Fitting a nanobody to a HEPN domain

How does a binder hold a surface where oily and charged groups sit side by side? Our target, a bacterial HEPN domain-containing protein, offers a largely helical site that mixes leucines and a tyrosine with lysine, glutamate and asparagine. Covering hydrocarbon is generally favorable, but polar groups stripped of water need new partners.

Target sequence: MNRRDLKNLALTRLKEVEVLLNNRQYSGAYYLSGYVIECTLKACIAKQTHKFDFPDKKNVIDSYTHDLEKLVKVAKLDTQLKSALNDPNFSSRWLEVKDWSEESRYQKHNRQKALDIYSAITDPNHGVLQWVQQHW

Starting nanobody: EVQLVESGGGLVQPGGSLTLSCAASGFTVSSSLMAWYRQAPGKKRELVAGVVSFGITFYMDSVKGRFTISRDNAKNSVYLQMNSLRAEDTAVYYCAAGEWSFWRMTIDYWGQGTLVTVSS

Predicted structure:
């Protein structure tokens, strides 16, 4: 799966989240919301990898994680994230998103939790998605 | 036929308040992105506030904390409560309806506008 495919997948997951929210399927919406950011971070990682390069084995293994903070490090965005966290508006949204994990597929989440993560991702001025997209 | 009819504009002193209303027909406001835009003379039309179909609201930075968008699904209407008004808020305010797709808005319909003048 290349960089373009990952960008398209992130957009597809976000549309699916919106469909789930419109149909009051809040646990599913929360679960898929984290994959929006995961796919976007993986697109950033793919940007740094040339076709036919011998990838660093550790970076290849680390890029198969669902841990969003680890993906930021693999994408080499950790310094830029630290700088962005100086803005409390962005910081509060990152805090909402960073604790997401794939384990959420076994959990129930209410309407507010699903809306909170969606807002934290999609806010046009301070959202996590627009921040990662500056680098993808 | 889709129609958006704004009302509630007028002349107000700095620091005052106004409530703008937008009555919609031809579609259901709860199914749409609803937004308020404004345009001052000689300036570009700019987004002021919006509410997406599932209820999330958003605001331009300069009005955040002073303006509140809300909707009444039973009356098929959208409102903009404007508090602590300033001279720079003087503009024609437009109700808009469209679609929300994550970081992009598509506006399909515009109202005729209602004038807000903030002056001593």
């Amino acid at each position: 799966m290349n960089r373009r495919d990952l960008k398209n997948l992130a957009l597809t997951r976000l549309k699916e989240v919106e469909v789930l929210l419109n149909n009051r399927q809040y646990s599913g919406a929360y679960y898929l919301s984290g994959y929006v950011i995961e796919c976007t971070l993986k697109a950033c990682i793919a940007k740094q990898t040339h076709k036919f390069d011998f990838p660093d084995k550790k970076n290849v293994i680390d890029s198969y994680t669902h841990d969003l903070e680890k993906l930021v490090k693999v994408a080499k965005l950790d310094t830029q994230l630290k700088s962005a966290l100086n803005d409390p508006n962005f910081s509060s949204r990152w805090l909402e998103v960073k604790d997401w994990s794939e384990e959420s597929r076994y959990q129930k989440h209410n309407r507010q939790k699903a809306l909170d993560i969606y807002s934290a991702i999609t806010d046009p001025n301070h959202g996590v998605l627009q921040w990662v997209q500056q680098h993808w | 036929e889709v129609q958006l009819v704004e009302s509630g504009g007028g002349l107000v002193q700095p620091g005052g308040s106004l409530t703008l209303s937008c009555a919609a027909s031809g579609f259901t406001v709860s199914s749409s992105l609803m937004a308020w835009y404004r345009q001052a003379p000689g300036k570009k039309r700019e987004l002021v506030a919006g509410v997406v179909s599932f209820g999330i609201t958003f605001y331009m930075d300069s009005v955040k904390g002073r303006f509140t968008i809300s909707r009444d699904n039973a009356k098929n209407s959208v409102y903009l409560q404007m508090n602590s008004l300033r001279a720079e808020d003087t503009a024609v305010y437009y109700c808009a309806a469209g679609e929300w797709s994550f970081w992009r808005m598509t506006i399909d319909y515009w109202g005729q506008g209602t004038l807000v003048t903030v002056s001593s």

Every structure and every verdict on binding here is computed rather than measured. Numbering runs sequentially along each chain, without an antibody scheme. Each candidate mutates the baseline, our best nanobody so far.

Would Ile56→Phe/Phe102→Glu tighten or loosen the grip on the target? These positions lie in the binding loops CDR2 and CDR3, respectively. The starting nanobody cannot be placed reliably, so their contacts are unknown.

Prediction: Loosen it. This candidate has no dependable placement either, and we cannot divide the blame between its mutations.

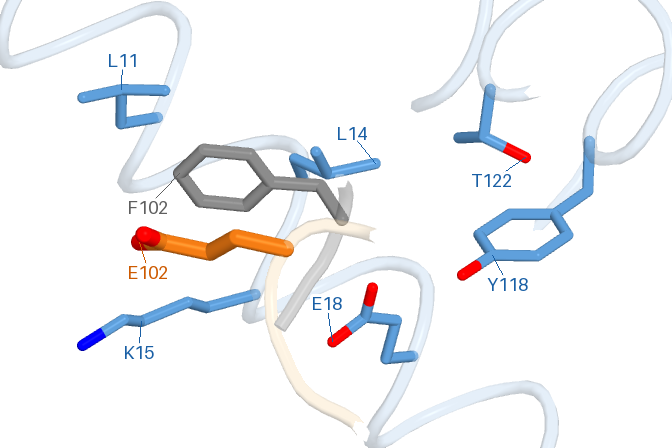
Phe102→Glu, with the old side chain gray, the new one orange, and target Leu11, Leu14, Lys15, Glu18, Tyr118 and Thr122 blue. Here and below, any dashes link polar atoms that lie close in one sampled model; the text counts only contacts that most of the models share.

If we introduce Phe54→Glu in CDR2, where contacts are likewise unknown, should we expect the binder to improve?

Prediction: No, expect a decline. A charge replaces an oily ring, but with the placement still uncertain, no contact explains the loss.

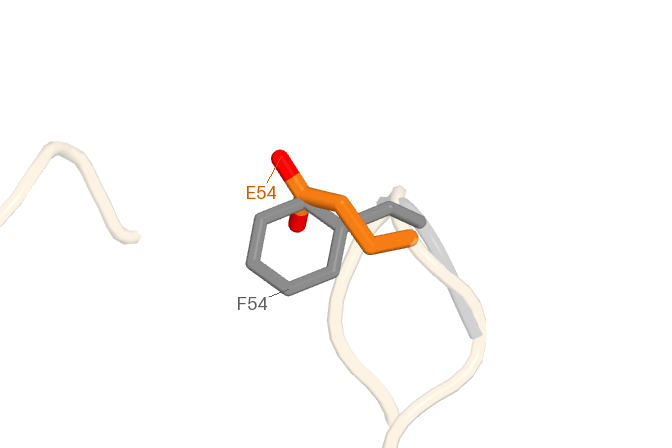
Phe54→Glu, with the old binder laid onto the new pose and no target residue near enough to draw.

Is Ile56→Val, which trims one carbon from a side chain with no known partners, worse at binding than the baseline?

Prediction: No, it is better. The nanobody now takes a definite position, with Val56 against target Leu115 and Tyr118. The shorter hydrophobic group may fit there more comfortably. Val56 joins the baseline.

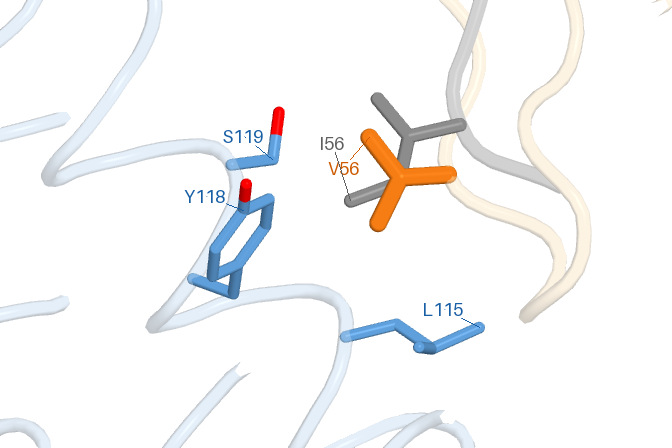
Ile56→Val beside target Leu115, Tyr118 and Ser119.

In CDR3, Trp103 rests on target Leu11, Leu14 and Lys15. Would Trp103→Phe tighten or loosen the grip?

Prediction: Tighten it. Phenylalanine touches the same residues, so the contacts alone do not explain the gain, though less bulk may be easier to accommodate. We carry Phe103 forward.

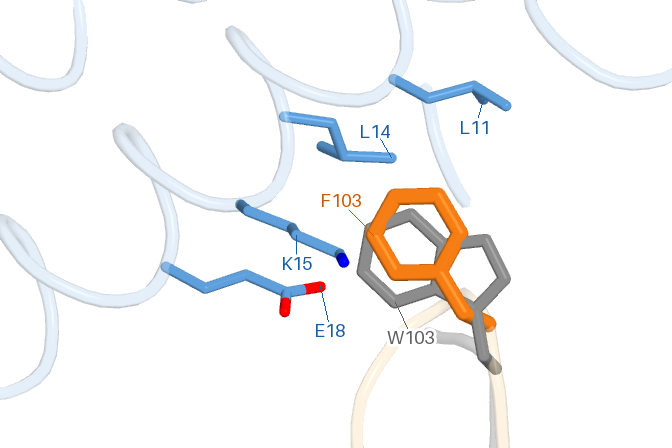
Trp103→Phe beside target Leu11, Leu14, Lys15 and Glu18.

The binder's Phe54 nestles against target Leu21, Asn22 and Tyr118 and makes a backbone hydrogen bond to Arg111. Trp100, in CDR3, also touches that tyrosine. Should we expect improvement from Phe54→Asn/Trp100→Lys?

Prediction: No, expect a steep decline. No reliable binding position remains. Losing aromatic packing around target Tyr118 is a plausible cause, but this pair cannot tell us which mutation matters more.

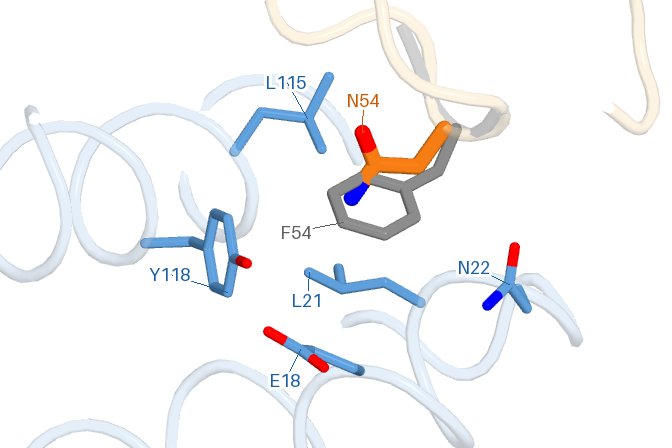
Phe54→Asn, laid onto the earlier pose, with target Glu18, Leu21, Asn22, Leu115 and Tyr118.

Is Phe54→Tyr/Phe103→Tyr worse at binding than the baseline? It adds a hydroxyl to the ring on target Leu21, Asn22 and Tyr118, and another to the ring on Leu11, Leu14 and Lys15.

Prediction: Yes, far worse. The nanobody can no longer be placed with confidence. Either hydroxyl might be costly to bury.

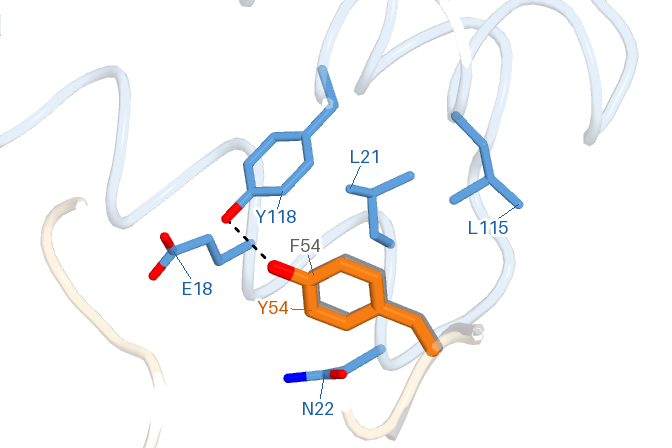
Phe54→Tyr among target Glu18, Leu21, Asn22, Leu115 and Tyr118.

Would Phe54→Tyr alone, at the patch formed by target Leu21, Asn22 and Tyr118, tighten or loosen the grip?

Prediction: Loosen it greatly. This hydroxyl is enough to unsettle the modelled complex, perhaps because it lacks room or a hydrogen-bonding partner. The separate effect of Phe103→Tyr remains unknown.

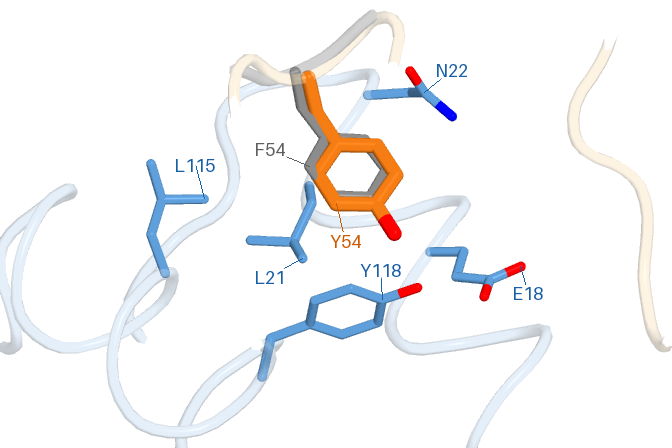
Phe54→Tyr alone, laid onto the earlier pose, with target Glu18, Leu21, Asn22, Leu115 and Tyr118.

Next door in CDR2, Ser53 hydrogen-bonds to target Asn22. If we introduce Ser53→Thr, should the binder improve?

Prediction: No, expect no meaningful change. Threonine keeps that bond, presumably because it too carries a hydroxyl, and the binder's Trp100 gains one to target Tyr118. The baseline retains serine.

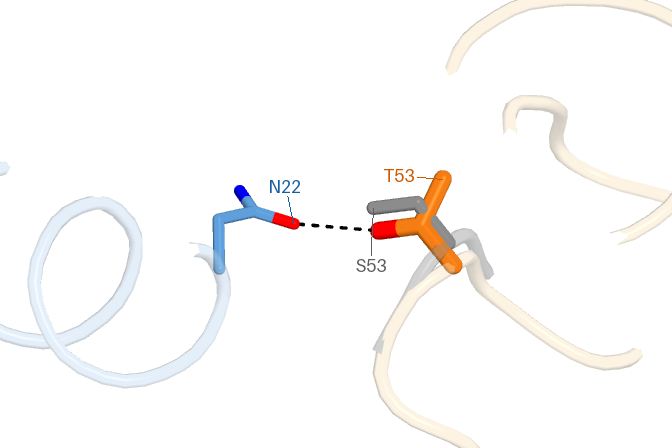
Ser53→Thr beside target Asn22.

Is Phe54→Ser, which puts a small polar group in place of the ring against target Leu21, Asn22 and Tyr118, worse at binding than the baseline?

Prediction: Yes, much worse. The placement becomes unreliable. Serine should cause no crowding, which suggests that the nonpolar ring itself is needed.

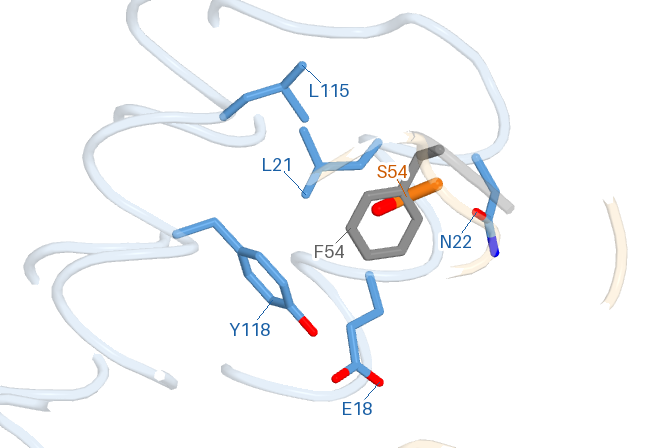
Phe54→Ser among target Glu18, Leu21, Asn22, Leu115 and Tyr118.

The binder's Val56 leans on target Leu115 and Tyr118. Would Val56→Ala tighten or loosen the grip?

Prediction: Loosen it. Alanine still meets Tyr118 but seems too short to reach Leu115. Contacts also shift elsewhere: despite some gains, the binder's Phe54 and Phe102 lose their backbone hydrogen bonds to target Arg111 and Glu18, respectively.

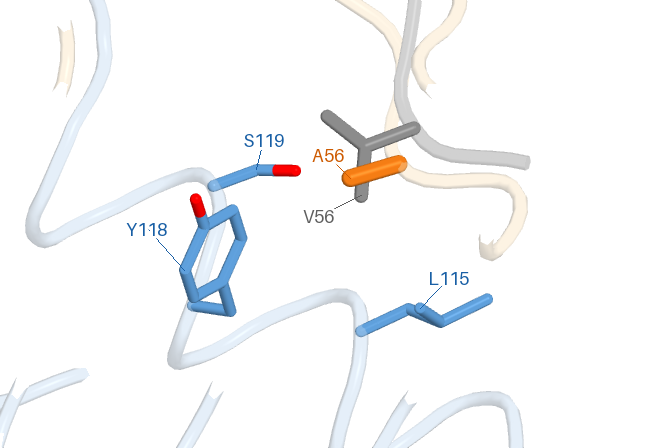
Val56→Ala beside target Leu115, Tyr118 and Ser119.

Phe58 in CDR2 has no consistent target partner, and Ser101 in CDR3 only grazes target Glu18. Should we expect improvement from Phe58→Tyr/Ser101→Gly?

Prediction: No, expect about the same. Tyr58 meets target Asp123 and Pro124 and hydrogen-bonds to Asn125, while Gly101 brushes target Glu18 and Tyr118. However, the binder's Phe102 loses target Leu14 and Thr122, along with its backbone bond to Glu18. Gains and losses may cancel, and neither mutation is kept.

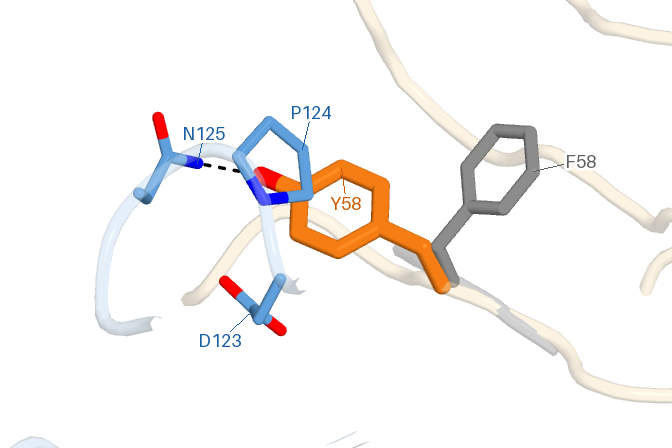
Phe58→Tyr beside target Asp123, Pro124 and Asn125.

Is Phe54→His, which offers a different aromatic ring to target Leu21, Asn22 and Tyr118, worse at binding than the baseline?

Prediction: Yes, by a wide margin. No trustworthy arrangement emerges. Histidine is smaller and more polar than phenylalanine, so aromatic character alone appears insufficient.

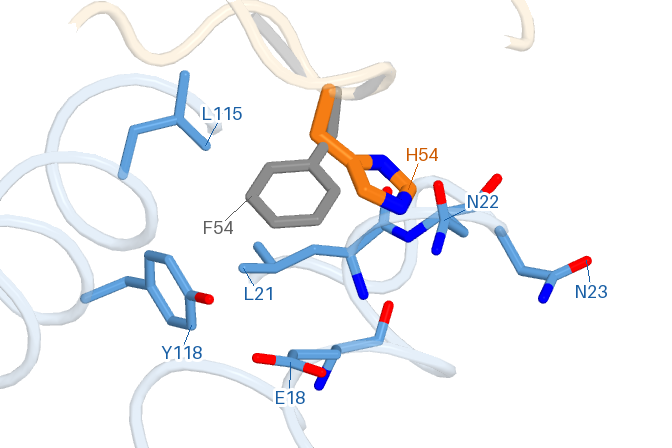
Phe54→His, laid onto the earlier pose, with target Glu18, Leu21, Asn22, Asn23, Leu115 and Tyr118.

The binder's Ser101 makes only glancing contact with target Glu18. Would Ser101→Leu tighten or loosen the grip?

Prediction: Loosen it. Leucine also just skims Glu18, finding no hydrophobic partner. Amid other shifts, the binder's Phe102 loses target Thr122 and Leu129, and its Phe103 loses target Leu11. The added bulk may disturb how CDR3 sits.

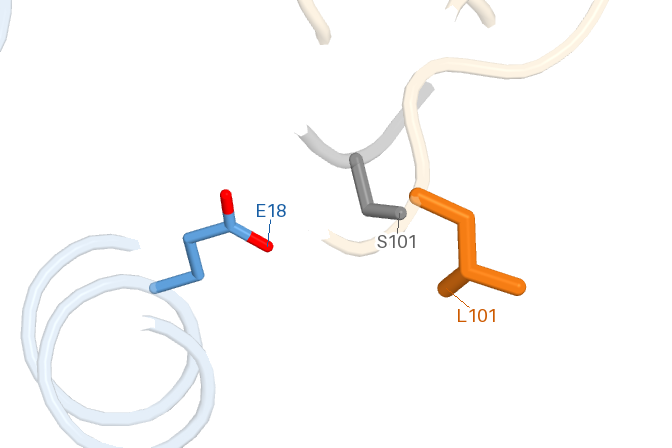
Ser101→Leu near target Glu18.

If we introduce Ser101→Pro at that same light contact with target Glu18, should the binder improve?

Prediction: No, expect a decline. Proline scarcely reaches Glu18, and although contacts form elsewhere, the binder's Phe103 parts from target Lys15. Proline restricts the backbone and may impose a less suitable loop shape.

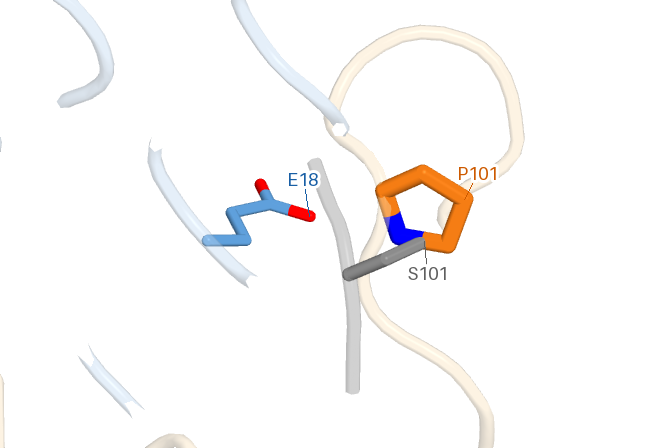
Ser101→Pro near target Glu18.

Is Val56→Leu, which lengthens the side chain lying on target Leu115 and Tyr118, worse at binding than the baseline?

Prediction: Yes, it is worse. Leucine keeps both partners and adds target Ser119, so touching more need not mean fitting better. With alanine and isoleucine also behind valine, this position seems sensitive to size and shape.

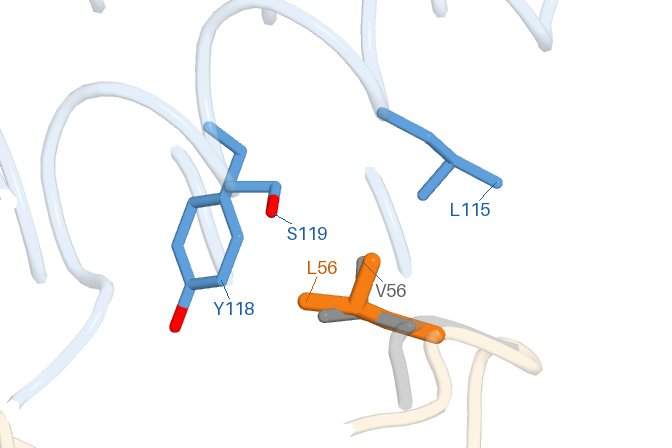
Val56→Leu beside target Leu115, Tyr118 and Ser119.

The binder's Phe102 covers target Leu14, Thr122 and Leu129 and makes a backbone hydrogen bond to Glu18. Its neighbor Phe103 lies on target Leu11, Leu14 and Lys15. Would Phe102→Val/Phe103→Gly tighten or loosen the grip?

Prediction: Tighten it. Val102 rests against target Lys15, and both new residues make backbone hydrogen bonds to target Glu18. The binder's Trp100 and Ser101 gain hydrogen bonds to target Tyr118 and Lys15, respectively. Shedding the rings may let the loop settle against these polar groups, though neither mutation can be credited alone. Both are kept.

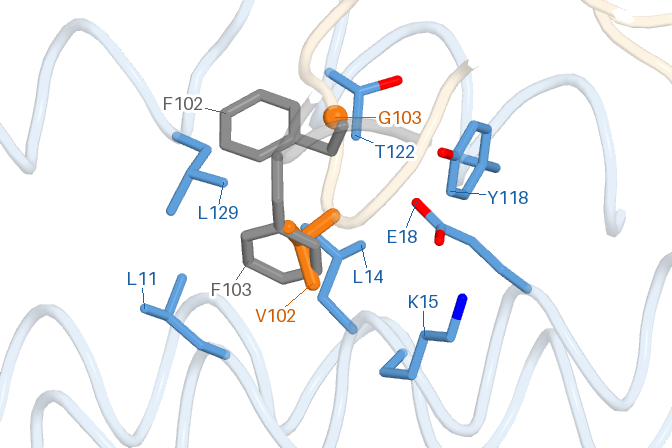
Phe102→Val/Phe103→Gly with target Leu11, Leu14, Lys15, Glu18, Tyr118, Thr122 and Leu129.

The best design overall is therefore Ile56→Val/Phe102→Val/Trp103→Gly relative to the start. It is predicted to bind far better than the starting nanobody, with moderate confidence in the modelled interface.

Final nanobody: EVQLVESGGGLVQPGGSLTLSCAASGFTVSSSLMAWYRQAPGKKRELVAGVVSFGVTFYMDSVKGRFTISRDNAKNSVYLQMNSLRAEDTAVYYCAAGEWSVGRMTIDYWGQGTLVTVSS

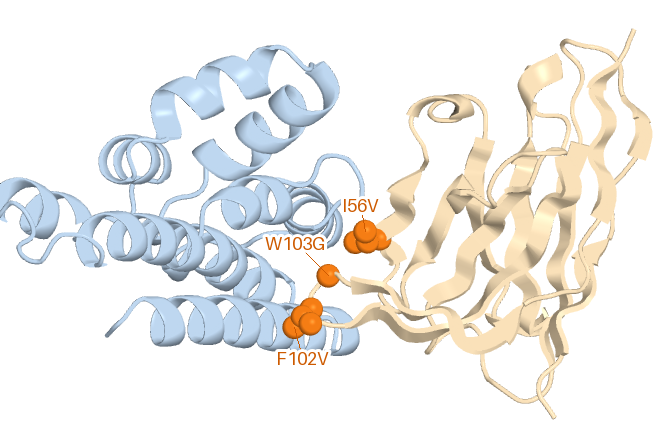
The whole final complex, with the target pale blue, the binder pale orange and the side chains that differ from the start as orange spheres.

What, then, does this target want? In CDR2, the predictions favor phenylalanine at 54, against target Glu18, Leu21, Asn22 and Tyr118, and valine at 56, which ends up against target Leu115 and Ser119. Position 53 accepts serine or threonine as a partner for target Asn22.

In CDR3, they favor tryptophan at 100 against target Tyr118 and Pro124, although it is never mutated alone. After it comes serine at 101, then a compact valine and glycine whose backbone engages target Glu18.

Elsewhere in the model, the binder's Phe58 touches target Pro124, and framework Asp61 hydrogen-bonds to target His126. Framework Lys64 lies near the like-charged target Arg93, a possible but untested liability.

The predictions argue against polar or charged replacements at binder position 54, even tyrosine, against side chains larger or smaller than valine at 56, and against leucine or proline at 101. Overall, they favor closely sized hydrophobic groups in CDR2 and a CDR3 slim enough to form hydrogen bonds with the target's helices.